Antibody Fv substitutions against an Imperialibacter PIN domain protein

The target is a PIN domain-containing nucleotide-binding protein from an unclassified Imperialibacter.

Target sequence, possibly one domain of the protein: MKIIVDTNIVFSGILNSSGNIGRLLIHSKGILEFYSSEYLLVEIESHFPKLLKLTDLGSDELSELIATVTRDITFLSDSFCQNLL

Starting Fv, with heavy (HC) and light (LC) chains each numbered sequentially: VH: EVQLQESGPSLVKPSQTLSLTCSVTGDLVTSGIQSWIRKFPGNKLEYMGYIHSDGYTVYHPSLKSRISITRDTSKNQYYLQLNSVTTEDTATYYCARQDEGYWGQGTSVTVSS VL: DIVLTQSPATLSVTPGDSVSLSCRASQSSEDALHWYQQKSHESPRLLIKYVSERFSGIPSRFSGSGSGTDFTLSINSVETEDFGMYFCQQVGWLTTTFGGGTKLEIK

In silico complex, binder last:
């Protein structure tokens, strides 16, 4: 099953990785296929300092968490992503 | 006490691949985030990328098409590979664990014909 | 991308003087800003994390302050070993950015 995820869904997983959204993003490989726009990477980058405050993590720890949450997401160009919808 | 040491060629020709090694002592290369930073002539620092404890890599977008960071856990080393170098890649290259404040002493690399 | 502008480019002082080094970000850093020292022929040395958190082993004469876009590294009573380059760094995920540096030199 192919699922499109947006910034709010991914940030929910980062802020609470043990919650329902976080577990879905992290533990669904082989069952669900996640897709998102490449713009999501720009959003994570721009909010990284705020995420540090909200998570109370060090920068290395937050980067590992982002990697864990986003590892199984396929990032597409905006035009390609629009064609899939 | 964690120590980092860079090694590799001091001279590389344009269009070739720059390959550097960071040797880690005092801790496992898998026990933290291992990064590469370079300082250009004129004292400009650039963060190039890093490798996570589980092997996941993160690269600066401007370098993504030509950078690779890898490791060998049996040798306790990690590596920088930078393809298709130009004279603009001339810099001092550092390996580091930035959050822990550990830096190698740096290795000077010149890209020249 | 965030641009960090450090001023002045060079600051000439006598040992014992107190100084302030400026770092200005082009947009809010959310206080994810670090300070480094680099002396000639040495590696960068982490001084201050997150605006004001002095790193382990850093003398108390070093302090950081600021918020939003304006940040300051202060050195109370400069010692001879303090001369060198000082860099601010905005912590990022893919694009960690450094300022252009301030050279602290003996007058």
């Amino acid at each position: 099953m192919k699922i499109i995820v947006d910034t709010n869904i991914v940030f929910s997983g980062i802020l609470n990785s043990s919650g329902n959204i976080g577990r879905l993003l992290i533990h669904s490989k082989g069952i669900l296929e996640f897709y998102s726009s490449e713009y999501l990477l720009v959003e994570i980058e721009s909010h990284f300092p705020k995420l540090l405050k909200l998570t109370d993590l060090g920068s290395d720890e937050l980067s590992e968490l982002i990697a864990t949450v986003t590892r199984d997401i396929t990032f597409l160009s905006d035009s390609f992503c629009q064609n899939l919808l | 006490e964690v120590q980092l040491q860079e090694s590799g060629p001091s001279l590389v020709k344009p269009s070739q691949t720059l390959s550097l090694t960071c040797s880690v002592t005092g801790d496992l290369v898998t026990s933290g985030i291992q990064s590469w930073i370079r300082k250009f002539p004129g004292n400009k620092l650039e963060y190039m990328g890093y490798i996570h404890s589980d092997g996941y890599t993160v690269y600066h977008p401007s370098l993504k098409s030509r950078i690779s960071i890898t490791r060998d856990t049996s040798k306790n080393q990690y590596y920088l590979q930078l393809n298709s170098v130009t004279t603009e890649d001339t810099a001092t290259y550092y390996c580091a664990r930035q959050d822990e404040g550990y830096w190698g002493q740096g290795t000077s690399v010149t890209v020249s014909s | 991308d965030i641009v960090l502008t450090q001023s002045p480019a060079t600051l000439s002082v006598t040992p014992g003087d107190s100084v302030s080094l400026s770092c200005r970000a082009s947009q809010s850093s959310e206080d994810a800003l670090h300070w480094y020292q680099q002396k000639s022929h040495e590696s960068p040395r982490l001084l201050i994390k997150y605006v004001s958190e002095r790193f382990s082993g850093i003398p108390s004469r070093f302090s950081g302050s600021g918020s939003g876009t304006d940040f300051t590294l202060s050195i109370n009573s400069v010692e001879t070993e303090d001369f060198g380059m000082y860099f601010c760094q905005q912590v990022g995920w893919l694009t960690t950015t450094f300022g252009g540096g301030t050279k602290l030199e003996i007058k």

Nothing here has been assayed; all structures and effects on binding are a model's predictions.

The first candidate, bearing HC H52Y + LC A32I, is predicted to engage the target far less tightly than the starting design, which is the incumbent until a candidate beats it. HC H52 hydrogen-bonds to target S63 and lies against S63, E64 and A67, while LC A32 rests on target P49. Both replacements are larger, so crowding is plausible, but the candidate cannot be placed reliably enough to check.

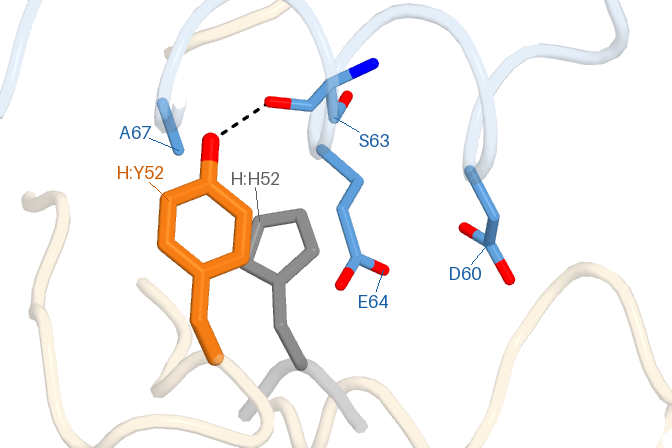
HC H52Y near target D60, S63, E64 and A67, with the old side chain gray, the new one orange and target residues blue. These views use one predicted model apiece and draw its polar contacts as dashes; the discussion ignores those that don't recur across predictions.

Carrying HC Y56Q + LC L94K, the modelled complex appears less stable than the incumbent. HC Y56 lies against target A67, which glutamine only grazes, and the nearby salt bridge from HC D54 to target R71 disappears, as do two contacts with target S63. LC K94 keeps the hydrogen bond to target E45 because that bond uses the backbone. This suggests, without proving, that the lost ring is the costlier change.

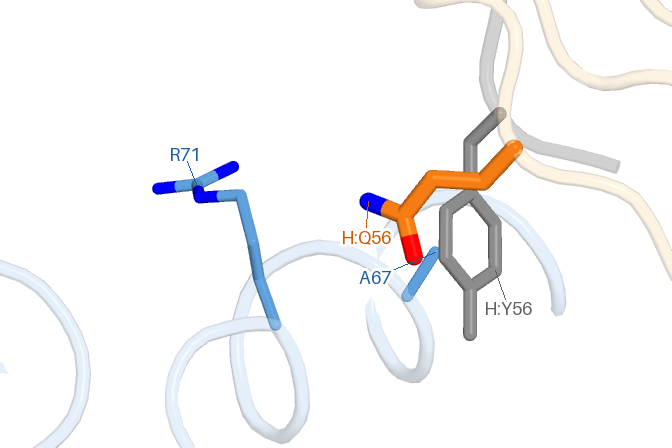
HC Y56Q with target A67 and R71.

Swapped into the incumbent, HC Y56Q + HC D99R severely impairs predicted binding. HC D99 hydrogen-bonds to target S59 and the backbone of D60, despite sitting near D60's negative charge. Arginine offers the opposite charge but cannot accept hydrogen bonds as aspartate does. That may matter, although no dependable structure emerges and the HC Y56 ring is missing too.

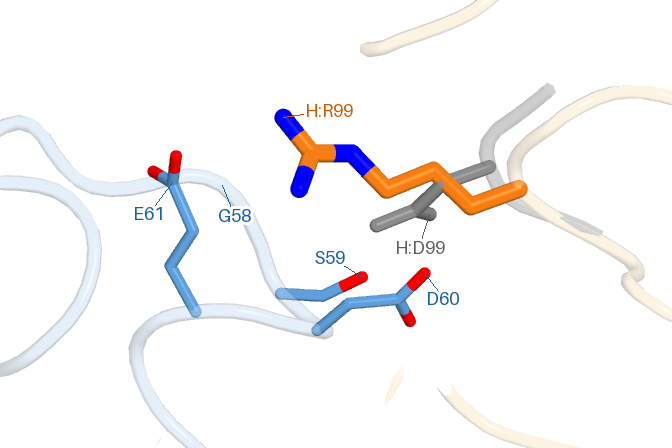
HC D99R with target G58, S59, D60 and E61.

The LC A32V + LC Y50G substitutions sharply compromise predicted affinity. Valine adds a branch where alanine meets target P49, and glycine removes a ring that skims target L52, L57, G58 and S59. The binding geometry is unresolved, and these modest original contacts do not explain so large a loss.

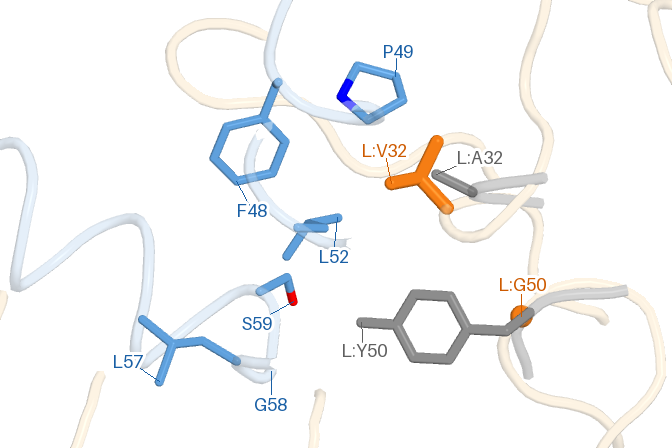
LC A32V + LC Y50G with target F48, P49, L52, L57, G58 and S59.

The binder bearing HC S53M + HC Y56E is expected to hold the target much less tightly than the incumbent does. HC S53 hydrogen-bonds to target E64 through both backbone and side chain, and methionine lacks the hydroxyl. Glutamate replaces the ring on target A67 with a charge beside an already acidic helix. Either could hurt, but there is no trustworthy structure to decide.

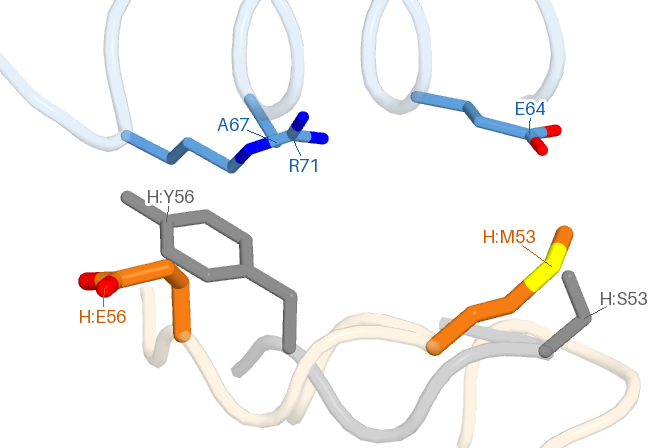
HC S53M + HC Y56E with target E64, A67 and R71.

With HC H52N + LC G92Y, the computed complex looks less stable than the incumbent. Asparagine gains a hydrogen bond to target E64 but gives up histidine's contacts with S63 and A67. LC Y92 reaches target E45 and P49, yet LC W93 loses its packing on E45, and HC Y50 its packing on S63. New contacts can evidently come at the expense of existing ones.

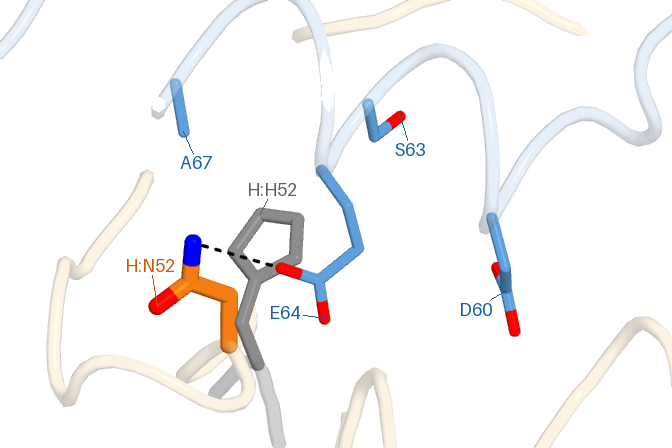
HC H52N with target D60, S63, E64 and A67.

Introduced into the incumbent, HC D54Q + LC T95A greatly weakens modelled binding. Neutral glutamine cannot reproduce the salt bridge from HC D54 to target R71, and alanine lacks the hydroxyl that LC T95 offers target E45. The candidate has no well-defined placement, so the cost cannot be divided between the two sites.

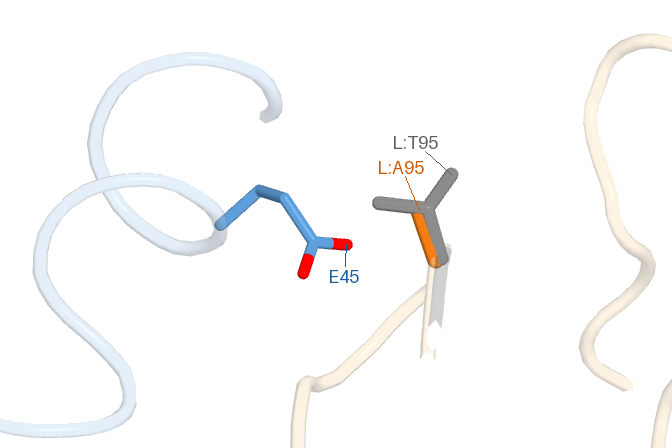
LC T95A with target E45.

The HC D54E + HC D99W pair cuts predicted affinity steeply. Glutamate keeps the charge facing target R71 but lengthens its reach, while tryptophan puts a bulky ring where aspartate bonds to target S59 and D60. The second is the more drastic chemical change and a plausible cause, though the new contacts cannot be established.

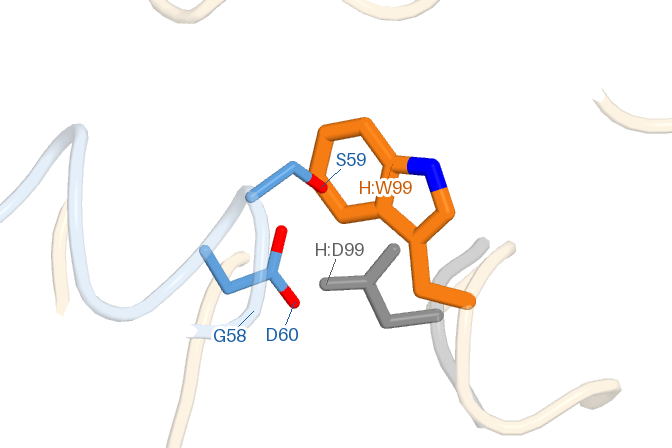
HC D99W, overlaid on the incumbent's pose, with target G58, S59 and D60.

The candidate bearing HC I33Y + LC G92I is predicted to bind far less tightly than the incumbent. HC I33 sits against target D60, and LC G92 lies just within reach of target E45 and F48. Both substitutions add bulk, and replacing glycine also restricts the loop's backbone. Poor fit is a reasonable guess, since no convincing complex is found.

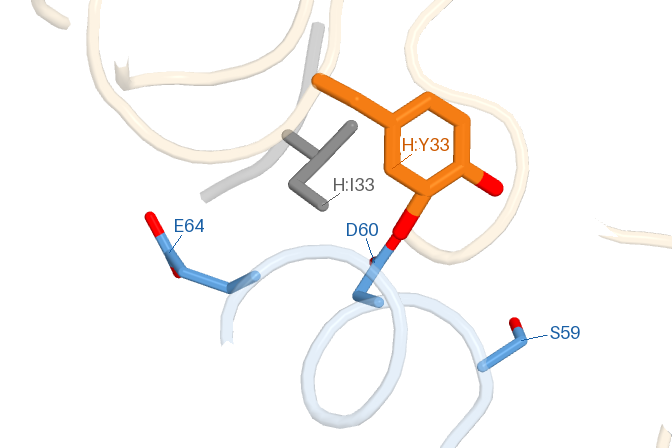
HC I33Y with target S59, D60 and E64.

Carrying LC S29I + LC E30Y, the modelled complex appears more stable than the incumbent. LC position 29 only brushes target P49, before and after. LC Y30 covers target P49 and K50 as glutamate did, but an aromatic face may better suit a proline ring and lysine's hydrocarbon stem. Elsewhere, LC V91 settles onto target L52, while HC Y50 and HC H52 lose their hydrogen bonds to target S63, which thus seem dispensable. Neither substitution is tested alone, and both carry forward in the new incumbent.

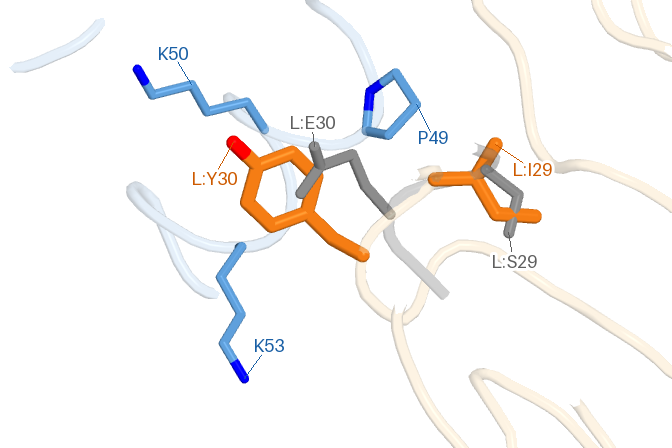
LC S29I + LC E30Y with target P49, K50 and K53.

Swapped into this new incumbent, HC Y50S + HC Y56T impairs predicted binding. The tyrosines lie against target S63 and against A67 and R71, respectively. Serine makes no lasting contact, and threonine scarcely reaches A67. The salt bridge from HC D54 to target R71 is again lost, and new hydrogen bonds from HC H52 and HC S53 to target E64 apparently fail to compensate.

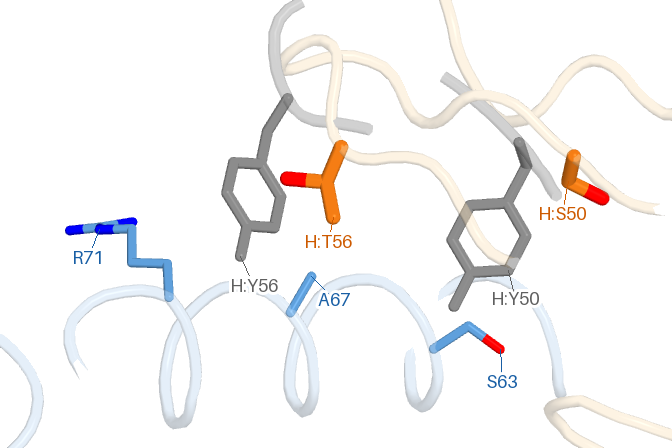
HC Y50S + HC Y56T with target S63, A67 and R71.

The LC Y30K + LC Y50V substitutions heavily compromise computed affinity. Lysine still touches target P49 and K50, but brings a positive charge near K50 and K53. In the incumbent, LC Y50 rests on target G58 and hydrogen-bonds to the backbone of S59, and valine does neither. The loss may reflect repulsion, the missing tyrosine contacts, or both.

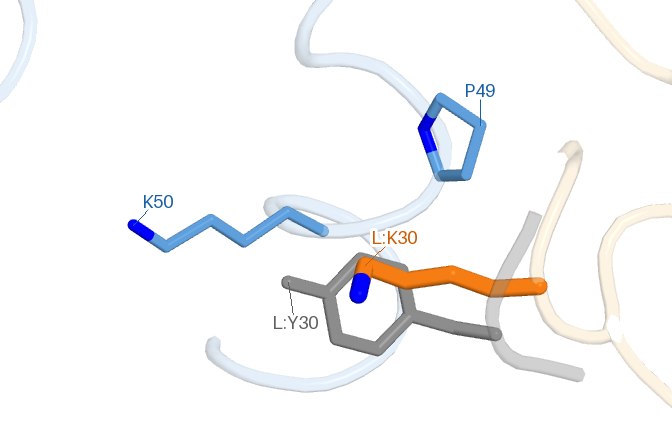
LC Y30K with target P49 and K50.

The binder bearing HC Y56R + HC D99S is expected to engage the target less tightly than the incumbent does. Arginine keeps contact with target A67 but not with the like-charged R71. Serine removes the charge conflict with target D60 and hydrogen-bonds to it, yet surrenders aspartate's bonds to the S59 side chain and the S59 and D60 backbone. Backbone NH groups at the start of a helix welcome a carboxylate, which may outweigh the nearby repulsion.

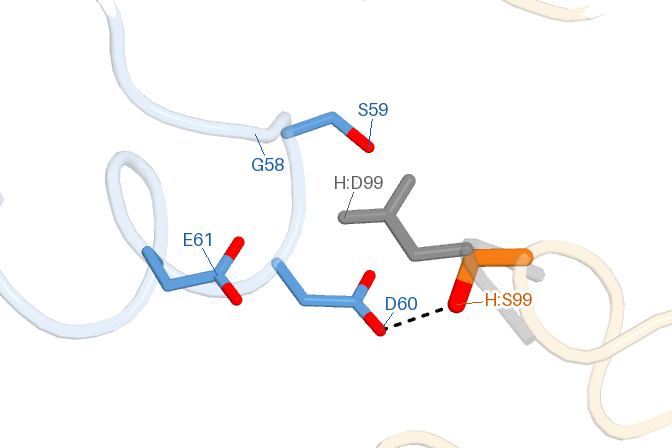
HC D99S with target G58, S59, D60 and E61.

With LC I29Y + LC V91W, the predicted complex looks far less stable than the incumbent. LC I29 is peripheral, hardly meeting target P49, whereas LC V91 already fits against target L52. Tryptophan may be too large for that space, but the candidate's orientation is too uncertain to confirm a clash.

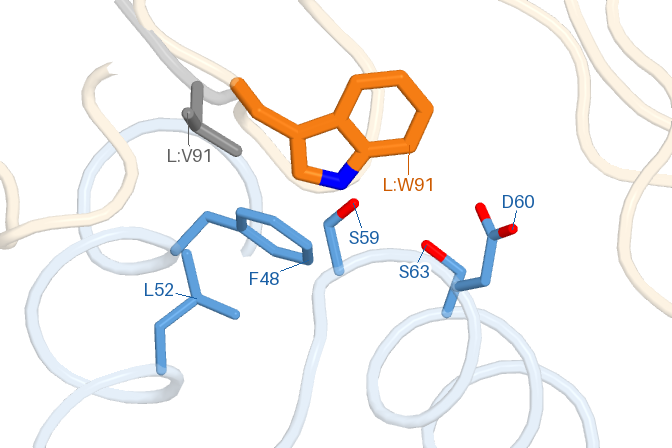
LC V91W, overlaid on the incumbent's pose, with target F48, L52, S59, D60 and S63.

Placed in the incumbent, HC H52K + LC W93F strongly impairs modelled binding. LC W93 nestles among target L41, I44, E45, F48, S63 and I66. The smaller phenylalanine keeps the backbone hydrogen bond to E45 but no longer presses against L41 or E45. At HC position 52, contact shifts from target E64 to A67, and HC I33, Y50 and Y56 each lose a contact, so both chains may contribute.

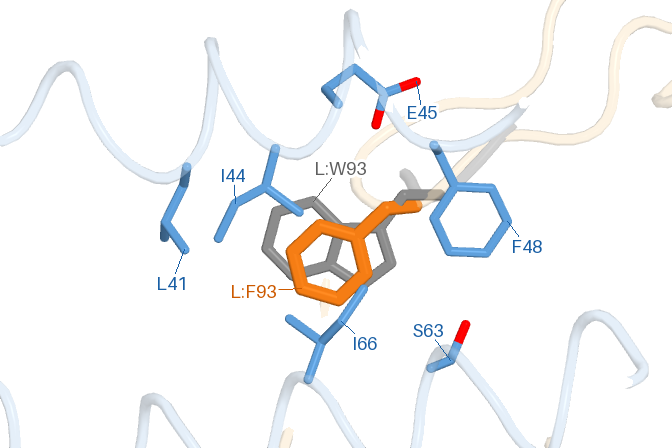
LC W93F with target L41, I44, E45, F48, S63 and I66.

The HC Y56G + LC W93F pair lowers predicted affinity. Here phenylalanine reaches all the target residues that tryptophan does, although a smaller ring may fill the site less well. Glycine abandons target A67 and R71, and LC V91 leaves target L52. Hydrogen bonds regained between HC S53 and target E64 seem not to offset the lost packing.

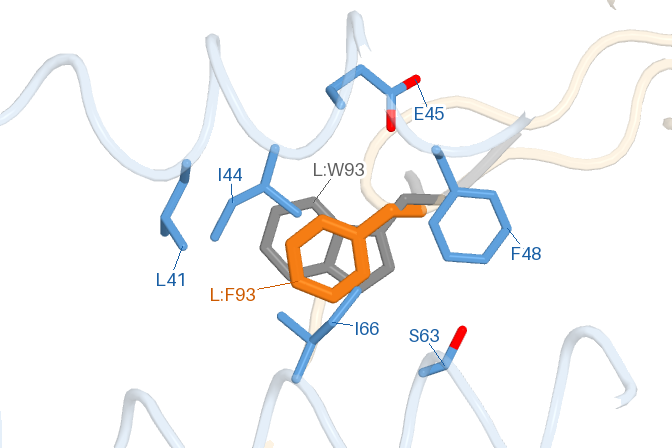
LC W93F among target L41, I44, E45, F48, S63 and I66.

The candidate bearing HC H52L + LC T95I is predicted to engage the target more tightly than the incumbent does. Leucine lies against target E64 as histidine did. Isoleucine keeps the backbone hydrogen bond to target E45 and trades threonine's side-chain bond for packing. Glutamate has a hydrocarbon stem as well as a charged tip, so nonpolar neighbours may suit both sites, though their shares of the gain are unknown. This candidate becomes the incumbent.

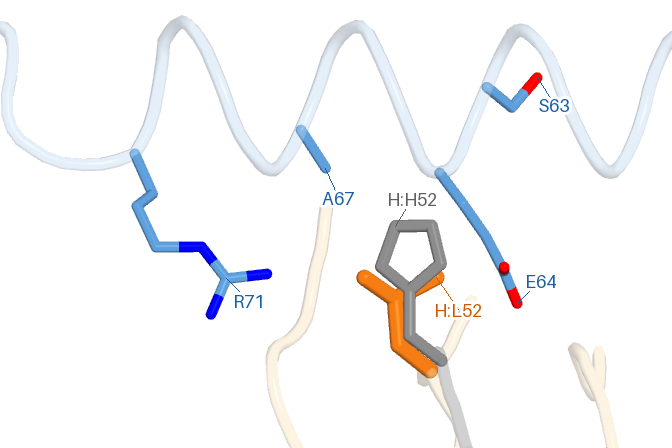
HC H52L with target S63, E64, A67 and R71.

Carrying LC W93F + LC I95L, the computed complex appears much less stable than the incumbent. Phenylalanine shrinks the ring in the hydrophobic patch around target I44, F48 and I66, and leucine moves the branch point of the side chain beside target E45. Two nearby shape changes may together unsettle the loop, but no reliable structure shows how.

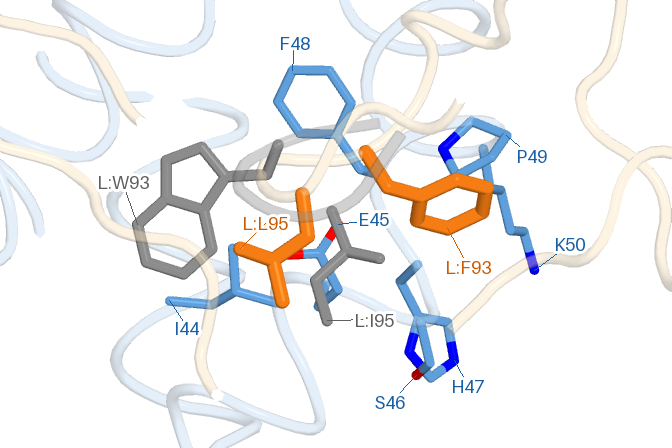
LC W93F + LC I95L, overlaid on the incumbent's pose, with target I44 through K50.

The best design overall is the start plus HC H52L + LC S29I + LC E30Y + LC T95I. It is predicted to bind far better than the starting Fv, with moderate confidence in its interface.

Final sequences: VH: EVQLQESGPSLVKPSQTLSLTCSVTGDLVTSGIQSWIRKFPGNKLEYMGYILSDGYTVYHPSLKSRISITRDTSKNQYYLQLNSVTTEDTATYYCARQDEGYWGQGTSVTVSS VL: DIVLTQSPATLSVTPGDSVSLSCRASQSIYDALHWYQQKSHESPRLLIKYVSERFSGIPSRFSGSGSGTDFTLSINSVETEDFGMYFCQQVGWLITTFGGGTKLEIK

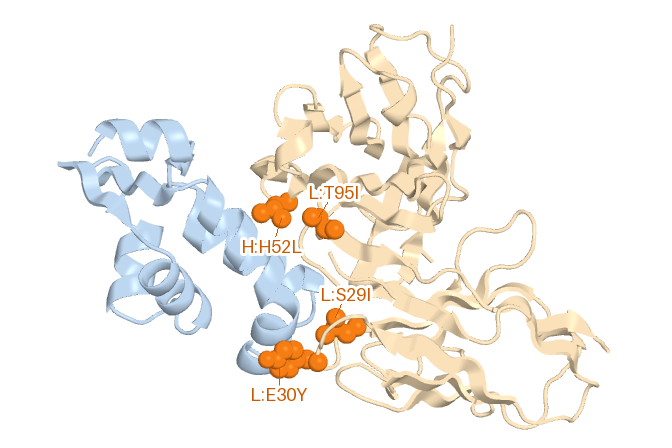
The whole final complex, with the target pale blue, the binder pale orange and side chains that differ from the start as orange spheres.

On the light chain, the predictions favor a large aromatic, LC W93, in the patch formed by target L41, I44, F48 and I66, with the backbone of LC positions 93 to 95 bonded to target E45. They favor tyrosine at LC 30 over target P49, K50 and K53, beside LC D31, which forms a salt bridge with K53 in the final model. Compact LC A32 and LC V91 meet target P49 and L52, and LC Y50 bonds to the backbone of target S59. Isoleucine fits at LC 95 against target E45, while LC I29 has no clear contact role.

On the heavy chain, they favor aspartate at HC 99 against target S59 and D60, aspartate at HC 54 paired with target R71, and tyrosines at HC 50 and HC 56 against target S63 and R71. Aliphatic HC I33 and HC L52 lie along target D60 and E64, so an acidic surface need not be met with positive charge.

The predictions disfavor candidates that shrink the interface aromatics, enlarge LC A32, V91 or G92, replace either of those heavy-chain aspartates, or introduce lysine or arginine at the sites tried. Because every substitution comes paired with another, each single-position preference remains an inference.